Engineer: The target is ribosome-binding factor A from Candidatus Berkelbacteria, possibly one domain of it.

Target sequence: MSHRQEKLSALFKKEISILIQETIPEEMGIVTLTELELTANIKEAKVYISLLDKSKEKEALKILNANSKGFQYFLGRKFRMKFTPKLIFLIDHGLDNIEKIDKILRKVSKK

Starting nanobody: EVQLVESGGGVVQPGGSLRLSCVASRIDFKYHPFAWYRQTPGNQRDWLATISVGSDTFYADSVKGRFTVSRDNAKNTVYLQMNSLRPEDTALYYCRDLLEGYWGQGTLVTVSS

Analyst: Structures and outcomes here are all computed, not measured: every effect we discuss rests on how well a structure prediction model rates the interface.

Engineer: Numbering simply counts along each chain, so it won't match standard antibody schemes. The first candidate is S52A, in the nanobody's CDR2. What does it do?

Analyst: It is a better predicted binder than the starting design, and becomes the current lead. Ser52 sits against the target's Ala66, and Ala52 keeps that contact. A likely reason is that losing a polar hydroxyl suits a spot facing a small, apolar side chain.

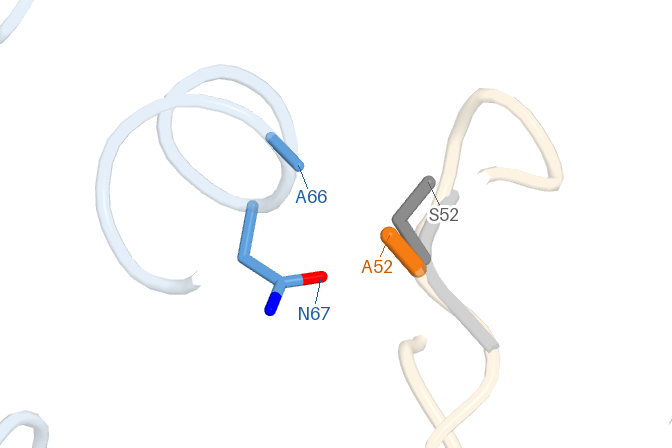
Close-up of S52A, with the old side chain in gray, the new one in orange, and the target's Ala66 and Asn67 in blue. Here and below, any dashes link polar atoms that lie close in one sampled model; the text counts only contacts that most of the models share.

Engineer: Next is D28P/H32Q/P33N, three substitutions in CDR1, made on the S52A lead.

Analyst: This candidate is far less likely to bind, by the model, so the lead stays. Before the change, Asp28 and His32 only graze the target's Tyr73, while Pro33 rests on its Asn67. Afterwards the model can't place the nanobody with confidence, so there are no new contacts to compare. One possible factor is that Asn33 and Gln32 bring polar groups that need hydrogen-bond partners, but the three changes can't be separated.

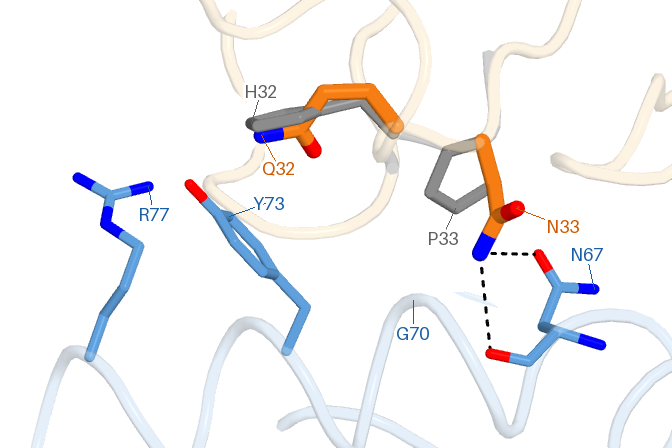
Close-up of P33N and H32Q, with the target's Asn67, Gly70, Tyr73 and Arg77.

Engineer: What about D56G, a single substitution in CDR2?

Analyst: It makes almost no difference to predicted binding, and the lead is kept. Asp56 has only a marginal contact with the target's Ala66, and Gly56 has no lasting one. The charged side chain was probably contributing little there, so little is lost with it.

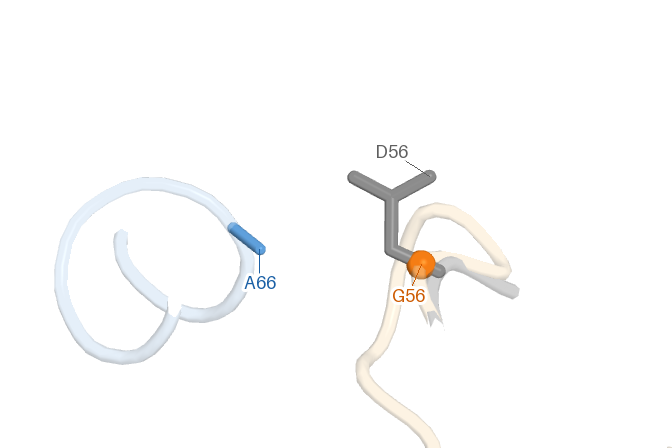
Close-up of D56G, with the target's Ala66.

Engineer: Now A52H/Y59R/R96N. That is two positions in CDR2 and one in CDR3.

Analyst: It is predicted to bind much more weakly, and is dropped. In the lead, Ala52 lies against the target's Ala66, Tyr59 has no steady contact, and Arg96 forms a salt bridge with the target's Glu22. The variant has no reliable pose. R96N removes the positive charge that pairs with Glu22, which plausibly hurts, but the bulkier His52 or the new Arg59 could be just as responsible.

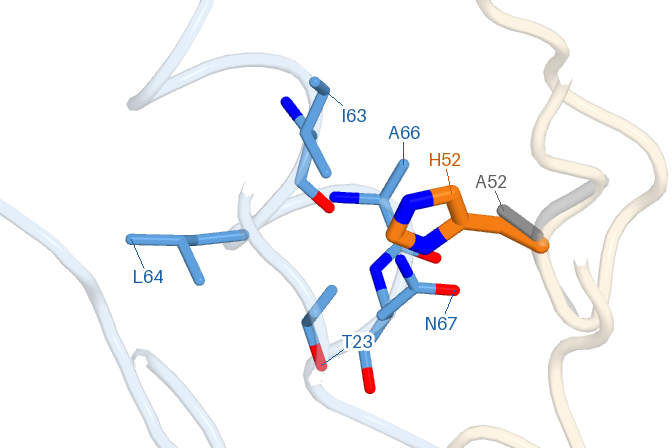
Close-up of A52H, the variant laid onto the earlier design's pose, with the target's Thr23, Ile63, Leu64, Ala66 and Asn67.

Engineer: Position 52 again, this time alone: A52G.

Analyst: The substitution is computed to be strongly unfavorable, so Ala52 stays. The only change is the loss of one methyl group, the part of Ala52 that can meet the target's Ala66. The model loses its confident placement of the complex. Glycine also makes a loop more flexible, so either the missing contact or the looser backbone may be to blame.

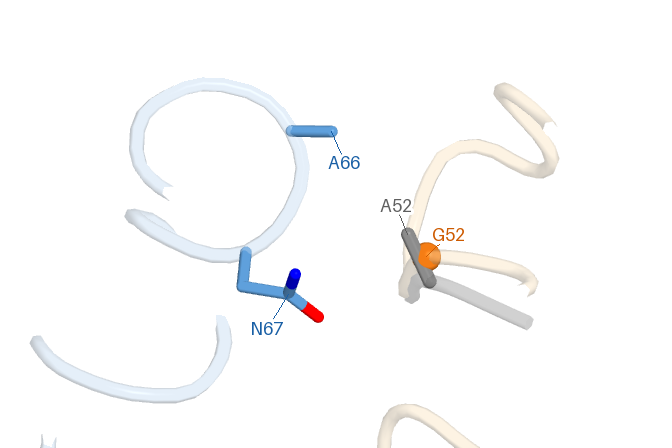
Close-up of A52G, with the target's Ala66 and Asn67.

Engineer: The next candidate is F58W/R96Y/L98R, with one change in CDR2 and two in CDR3.

Analyst: A much poorer predicted binder, and the lead is unchanged. Phe58 packs against the target's Lys62, Ile63 and Ala66, Arg96 pairs with Glu22, and Leu98 sits on Thr23. None of these contacts can be traced in the variant, whose pose is uncertain. R96Y gives up the charge opposite Glu22 and L98R puts a charge where an apolar side chain was. Either could contribute, though the result belongs to the trio.

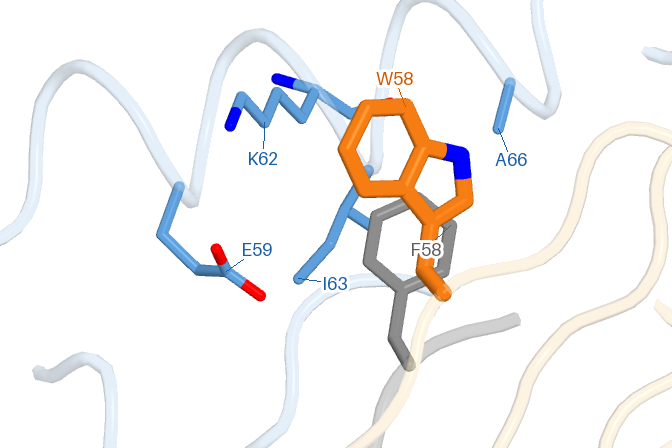
Close-up of F58W, with the target's Glu59, Lys62, Ile63 and Ala66.

Engineer: Y31F, in CDR1, takes away a single hydroxyl.

Analyst: Predicted binding is essentially unchanged, and the lead keeps Tyr31. Both Tyr31 and Phe31 pack against the target's Tyr73. The aromatic ring seems to be what counts here, with the hydroxyl adding little.

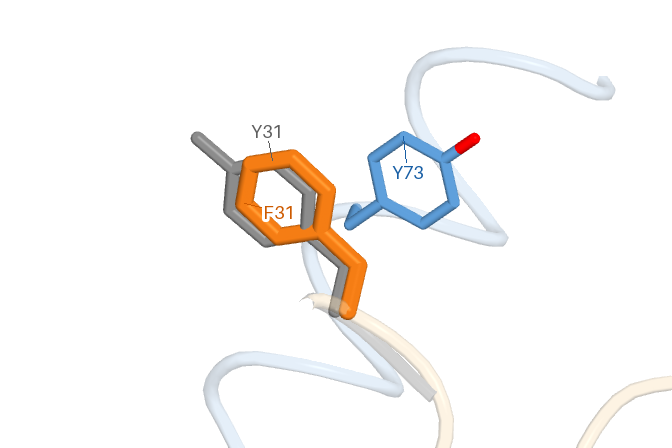
Close-up of Y31F, with the target's Tyr73.

Engineer: Then G54W, which puts a large aromatic side chain in CDR2.

Analyst: By the model, this one is less likely to bind, and it isn't carried forward. Gly54 lightly touches the target's Ala66, whereas Trp54 packs on Lys69. So the variant gains a contact and still does worse. Perhaps the bulk of tryptophan is awkward to fit here, but the contacts alone don't show that.

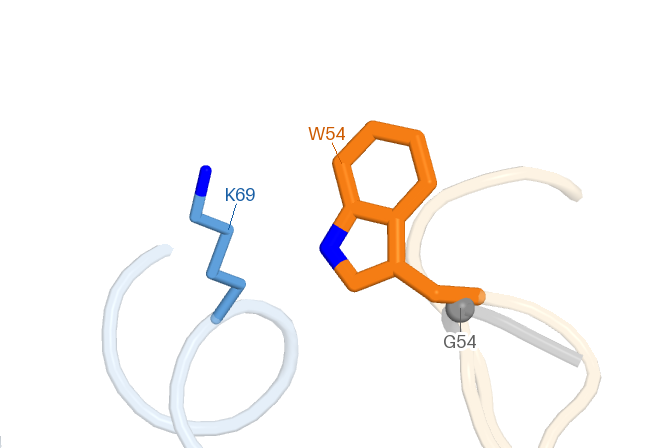
Close-up of G54W, with the target's Lys69.

Engineer: Back to CDR1 with D28N/Y31R/P33V.

Analyst: Predicted binding falls sharply, so the lead stands. Tyr31 was stacked against the target's Tyr73 and Pro33 against Asn67, with Asp28 at the edge of Tyr73. With all three replaced, no trustworthy pose remains. Y31R swaps an aromatic ring for a flexible, charged chain, a plausible cause given that Phe31 was tolerated. Still, this candidate doesn't isolate it.

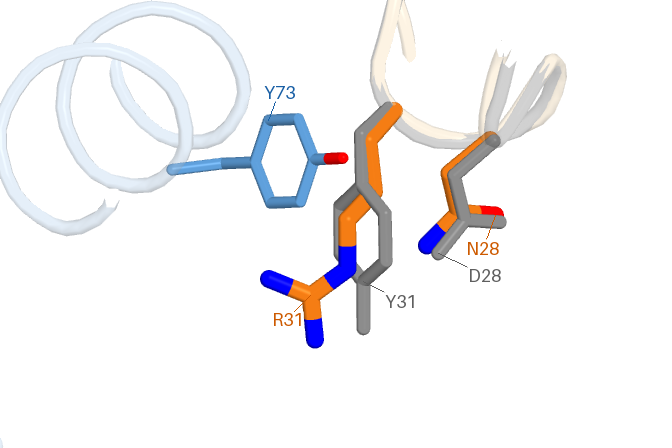
Close-up of Y31R and D28N, the variant laid onto the earlier design's pose, with the target's Tyr73.

Engineer: A52L keeps position 52 apolar but makes it larger.

Analyst: It is predicted to bind far more weakly, and Ala52 is retained. The contact with the target's Ala66 can't be followed, because the variant has no dependable pose. Leucine is as greasy as the site could ask for, so size is the likelier problem: there may simply be no room for the extra carbons.

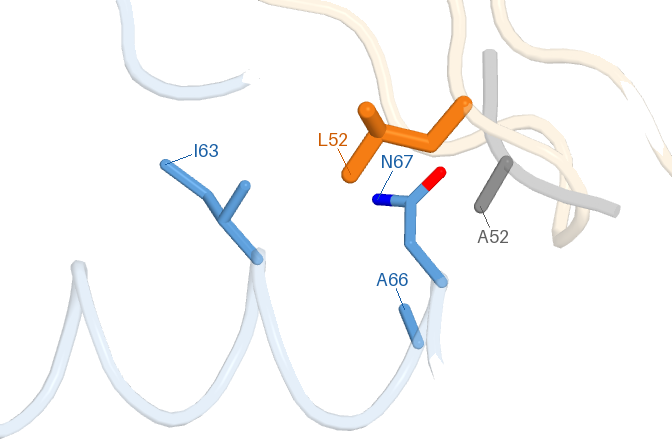
Close-up of A52L, with the target's Ile63, Ala66 and Asn67.

Engineer: How does F58V compare? It trades an aromatic side chain in CDR2 for a small branched one.

Analyst: The two are nearly level as predicted binders, and the lead keeps Phe58. Phe58 covers the target's Lys62, Ile63 and Ala66. Val58 instead meets Met28, Glu59 and Ile63, while the nanobody's Thr50 now packs on Ile63 and its Asp56 on Lys62. Those neighboring contacts may make up for the lost ring, and valine is still apolar against Ile63.

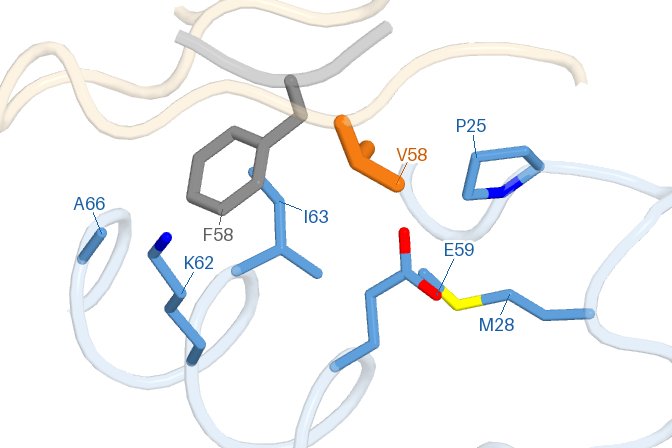
Close-up of F58V, with the target's Pro25, Met28, Glu59, Lys62, Ile63 and Ala66.

Engineer: Next, D28N/T57A/Y59W: one substitution in CDR1 and two in CDR2.

Analyst: This is a better predicted binder, and it replaces the current lead. Asp28 only brushed the target's Tyr73, and Asn28 now packs against it. Thr57 and Ala57 both lack a steady contact, and Trp59 gains just a faint touch on the target's Glu59. Losing the negative charge at position 28 may help that side chain settle on an aromatic ring, but the gain belongs to the set of three.

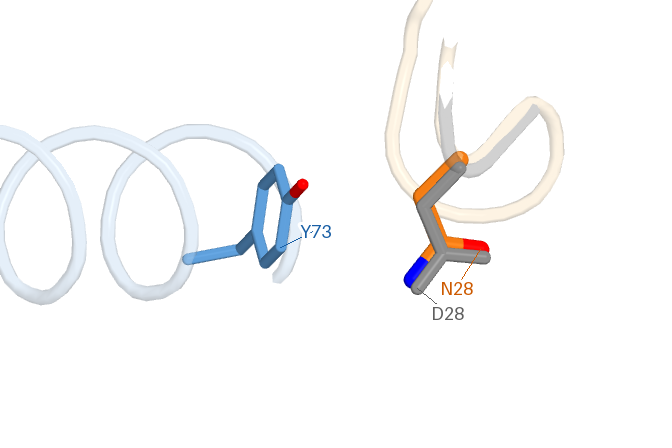
Close-up of D28N, with the target's Tyr73.

Engineer: On that new lead, L98W enlarges an apolar side chain in CDR3.

Analyst: The substitution is computed to be highly unfavorable, and Leu98 stays. Oddly, the contacts grow. Leu98 packs on the target's Thr23, while Trp98 reaches Thr23, Pro25 and Ile63, and the side chain of Arg96 hydrogen-bonds to the backbone of Glu22. The listed contacts don't explain the drop. Tryptophan's size could be forcing a strained fit, but that is a guess.

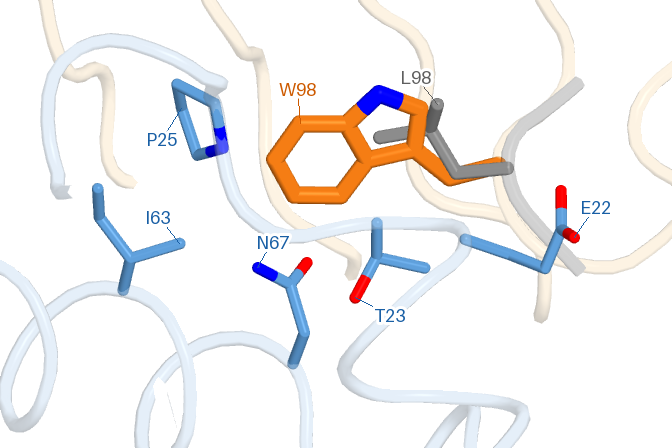
Close-up of L98W, with the target's Glu22, Thr23, Pro25, Ile63 and Asn67.

Engineer: N28R/Y31W/L98T changes two CDR1 positions and one in CDR3.

Analyst: It comes out as a poorer predicted binder, so the lead holds. Arg28 still packs on the target's Tyr73, as Asn28 did, and Trp31 covers Lys69 as well as Tyr73. The visible loss is at position 98, where Leu98 packed on Thr23 and Thr98 merely skims Glu22 and Thr23. The smaller, more polar side chain may cost apolar contact, though the other two changes can't be cleared.

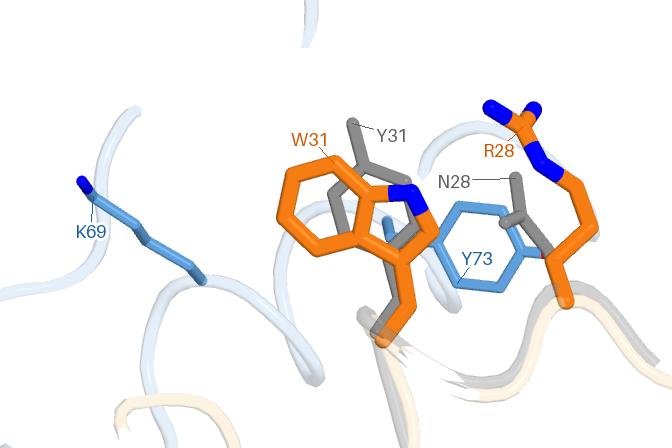
Close-up of Y31W and N28R, with the target's Lys69 and Tyr73.

Engineer: What happens with L99P, also in CDR3?

Analyst: Predicted binding drops steeply, and Leu99 is kept. Leu99 packs on the target's Gly70, Phe71 and Phe74. Pro99 holds on to Phe74 alone, and the nanobody's Glu100 moving onto Phe74 doesn't make up for it. Proline is smaller and rigid, so it probably fills this apolar patch less well.

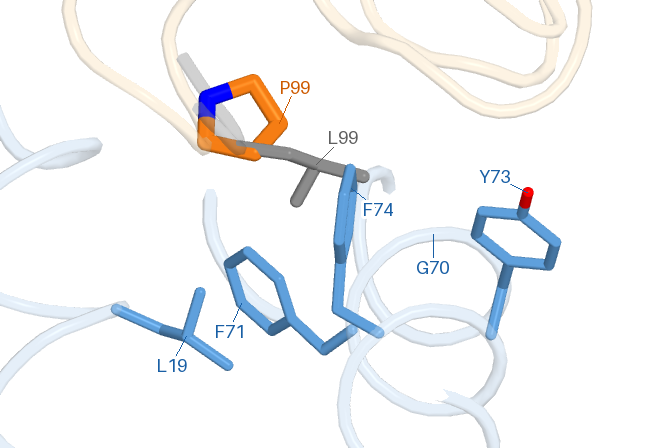
Close-up of L99P, with the target's Leu19, Gly70, Phe71, Tyr73 and Phe74.

Engineer: The next candidate is K30R/Y31K/A52S, which also restores the starting serine at position 52.

Analyst: By the model it is much less likely to bind, and the lead is unchanged. Lys30 had no steady contact, Tyr31 packed on the target's Tyr73, and Ala52 sat on Ala66. The variant yields no confident arrangement. Y31K loses the aromatic ring facing Tyr73, and A52S reverses a change that helped earlier, so both are suspects and neither is proven.

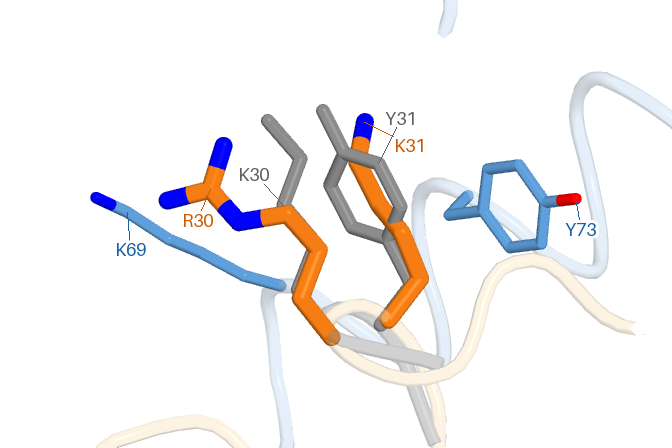
Close-up of Y31K and K30R, the variant laid onto the earlier design's pose, with the target's Lys69 and Tyr73.

Engineer: And N28R/H32T/A52D?

Analyst: It is predicted to bind far more weakly, so nothing is carried forward. Asn28 and Ala52 had been packing on the target's Tyr73 and Ala66, with His32 lightly touching Tyr73 and Arg77. The interface can't be placed reliably afterwards. A52D sets a negative charge where a small apolar group faced Ala66, a likely burden, though the other two substitutions may share in it.

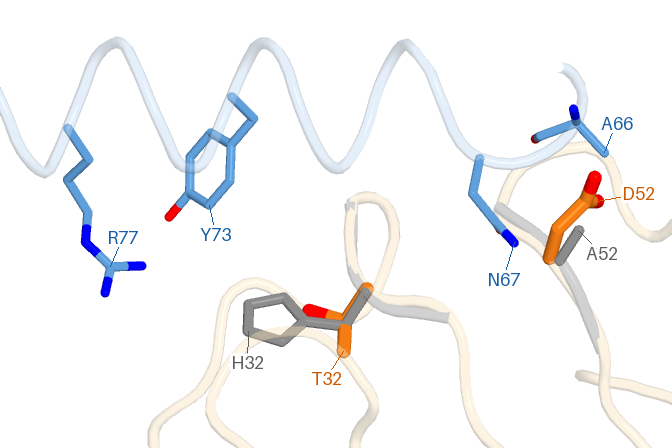
Close-up of A52D and H32T, the variant laid onto the earlier design's pose, with the target's Ala66, Asn67, Tyr73 and Arg77.

Engineer: G54T returns to the CDR2 glycine with a mid-sized side chain.

Analyst: The substitution is computed to be favorable, and this candidate becomes the current lead. Gly54 barely reached the target's Ala66. Thr54 packs on it, with a hydrogen bond between the two backbones, and the neighboring Val53 now packs on Asn67. Threonine's modest size probably lets it add contact without the bulk that tryptophan brought.

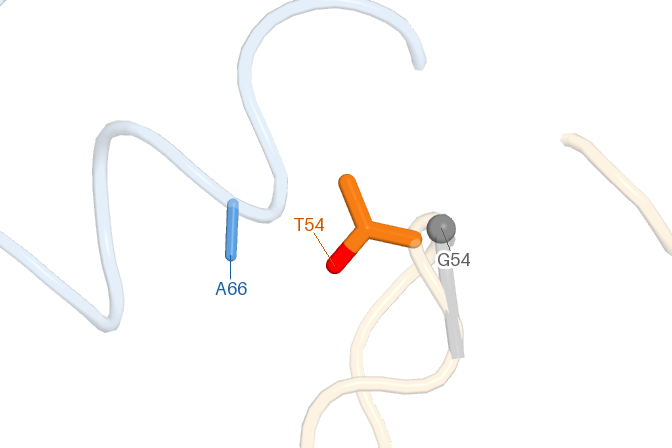
Close-up of G54T, with the target's Ala66.

Engineer: So which design is best overall, and how does it differ from the start?

Analyst: The G54T candidate is. It carries D28N, S52A, G54T, T57A and Y59W, and is a far better predicted binder than the starting nanobody, with a confidently modelled interface.

Final nanobody: EVQLVESGGGVVQPGGSLRLSCVASRINFKYHPFAWYRQTPGNQRDWLATIAVTSDAFWADSVKGRFTVSRDNAKNTVYLQMNSLRPEDTALYYCRDLLEGYWGQGTLVTVSS

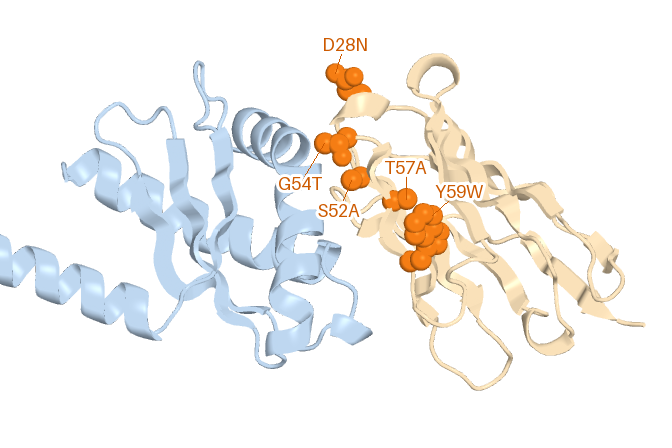
The whole final complex, with the target in pale blue, the binder in pale orange, and the side chains that differ from the start as orange spheres.

Engineer: What does this target want from a binder, then?

Analyst: The predictions favor a close, mostly apolar fit along the target's helices, with all three CDRs taking part. Position 52 is the most exacting. Against Ala66 it favors alanine: serine is poorer, and glycine and leucine each fail alone. Histidine and aspartate appear only in failed combinations. Position 54 favors threonine over glycine, and tryptophan is too much.

In CDR1, position 31 wants an aromatic ring against Tyr73. Tyrosine and phenylalanine are equivalent, while arginine and lysine occur only in combinations that do badly. Asn28 also packs on Tyr73, but its benefit is tied to T57A and Y59W. Pro33, on Asn67, is best left alone, since both candidates that change it fail, each with other edits.

In CDR3, keep Leu98 on Thr23 and Leu99 on Gly70, Phe71 and Phe74. Tryptophan at 98 and proline at 99 are each strongly disfavored. Arg96 offers a positive charge to Glu22, and losing it coincides with failure, though never in isolation.

There is some freedom in CDR2: position 58 accepts phenylalanine or valine, and position 56 tolerates glycine. What to avoid is oversized or charged side chains in the snug apolar spots, and the assumption that more contacts mean better predicted binding. G54W and L98W both gain contacts and still come out worse.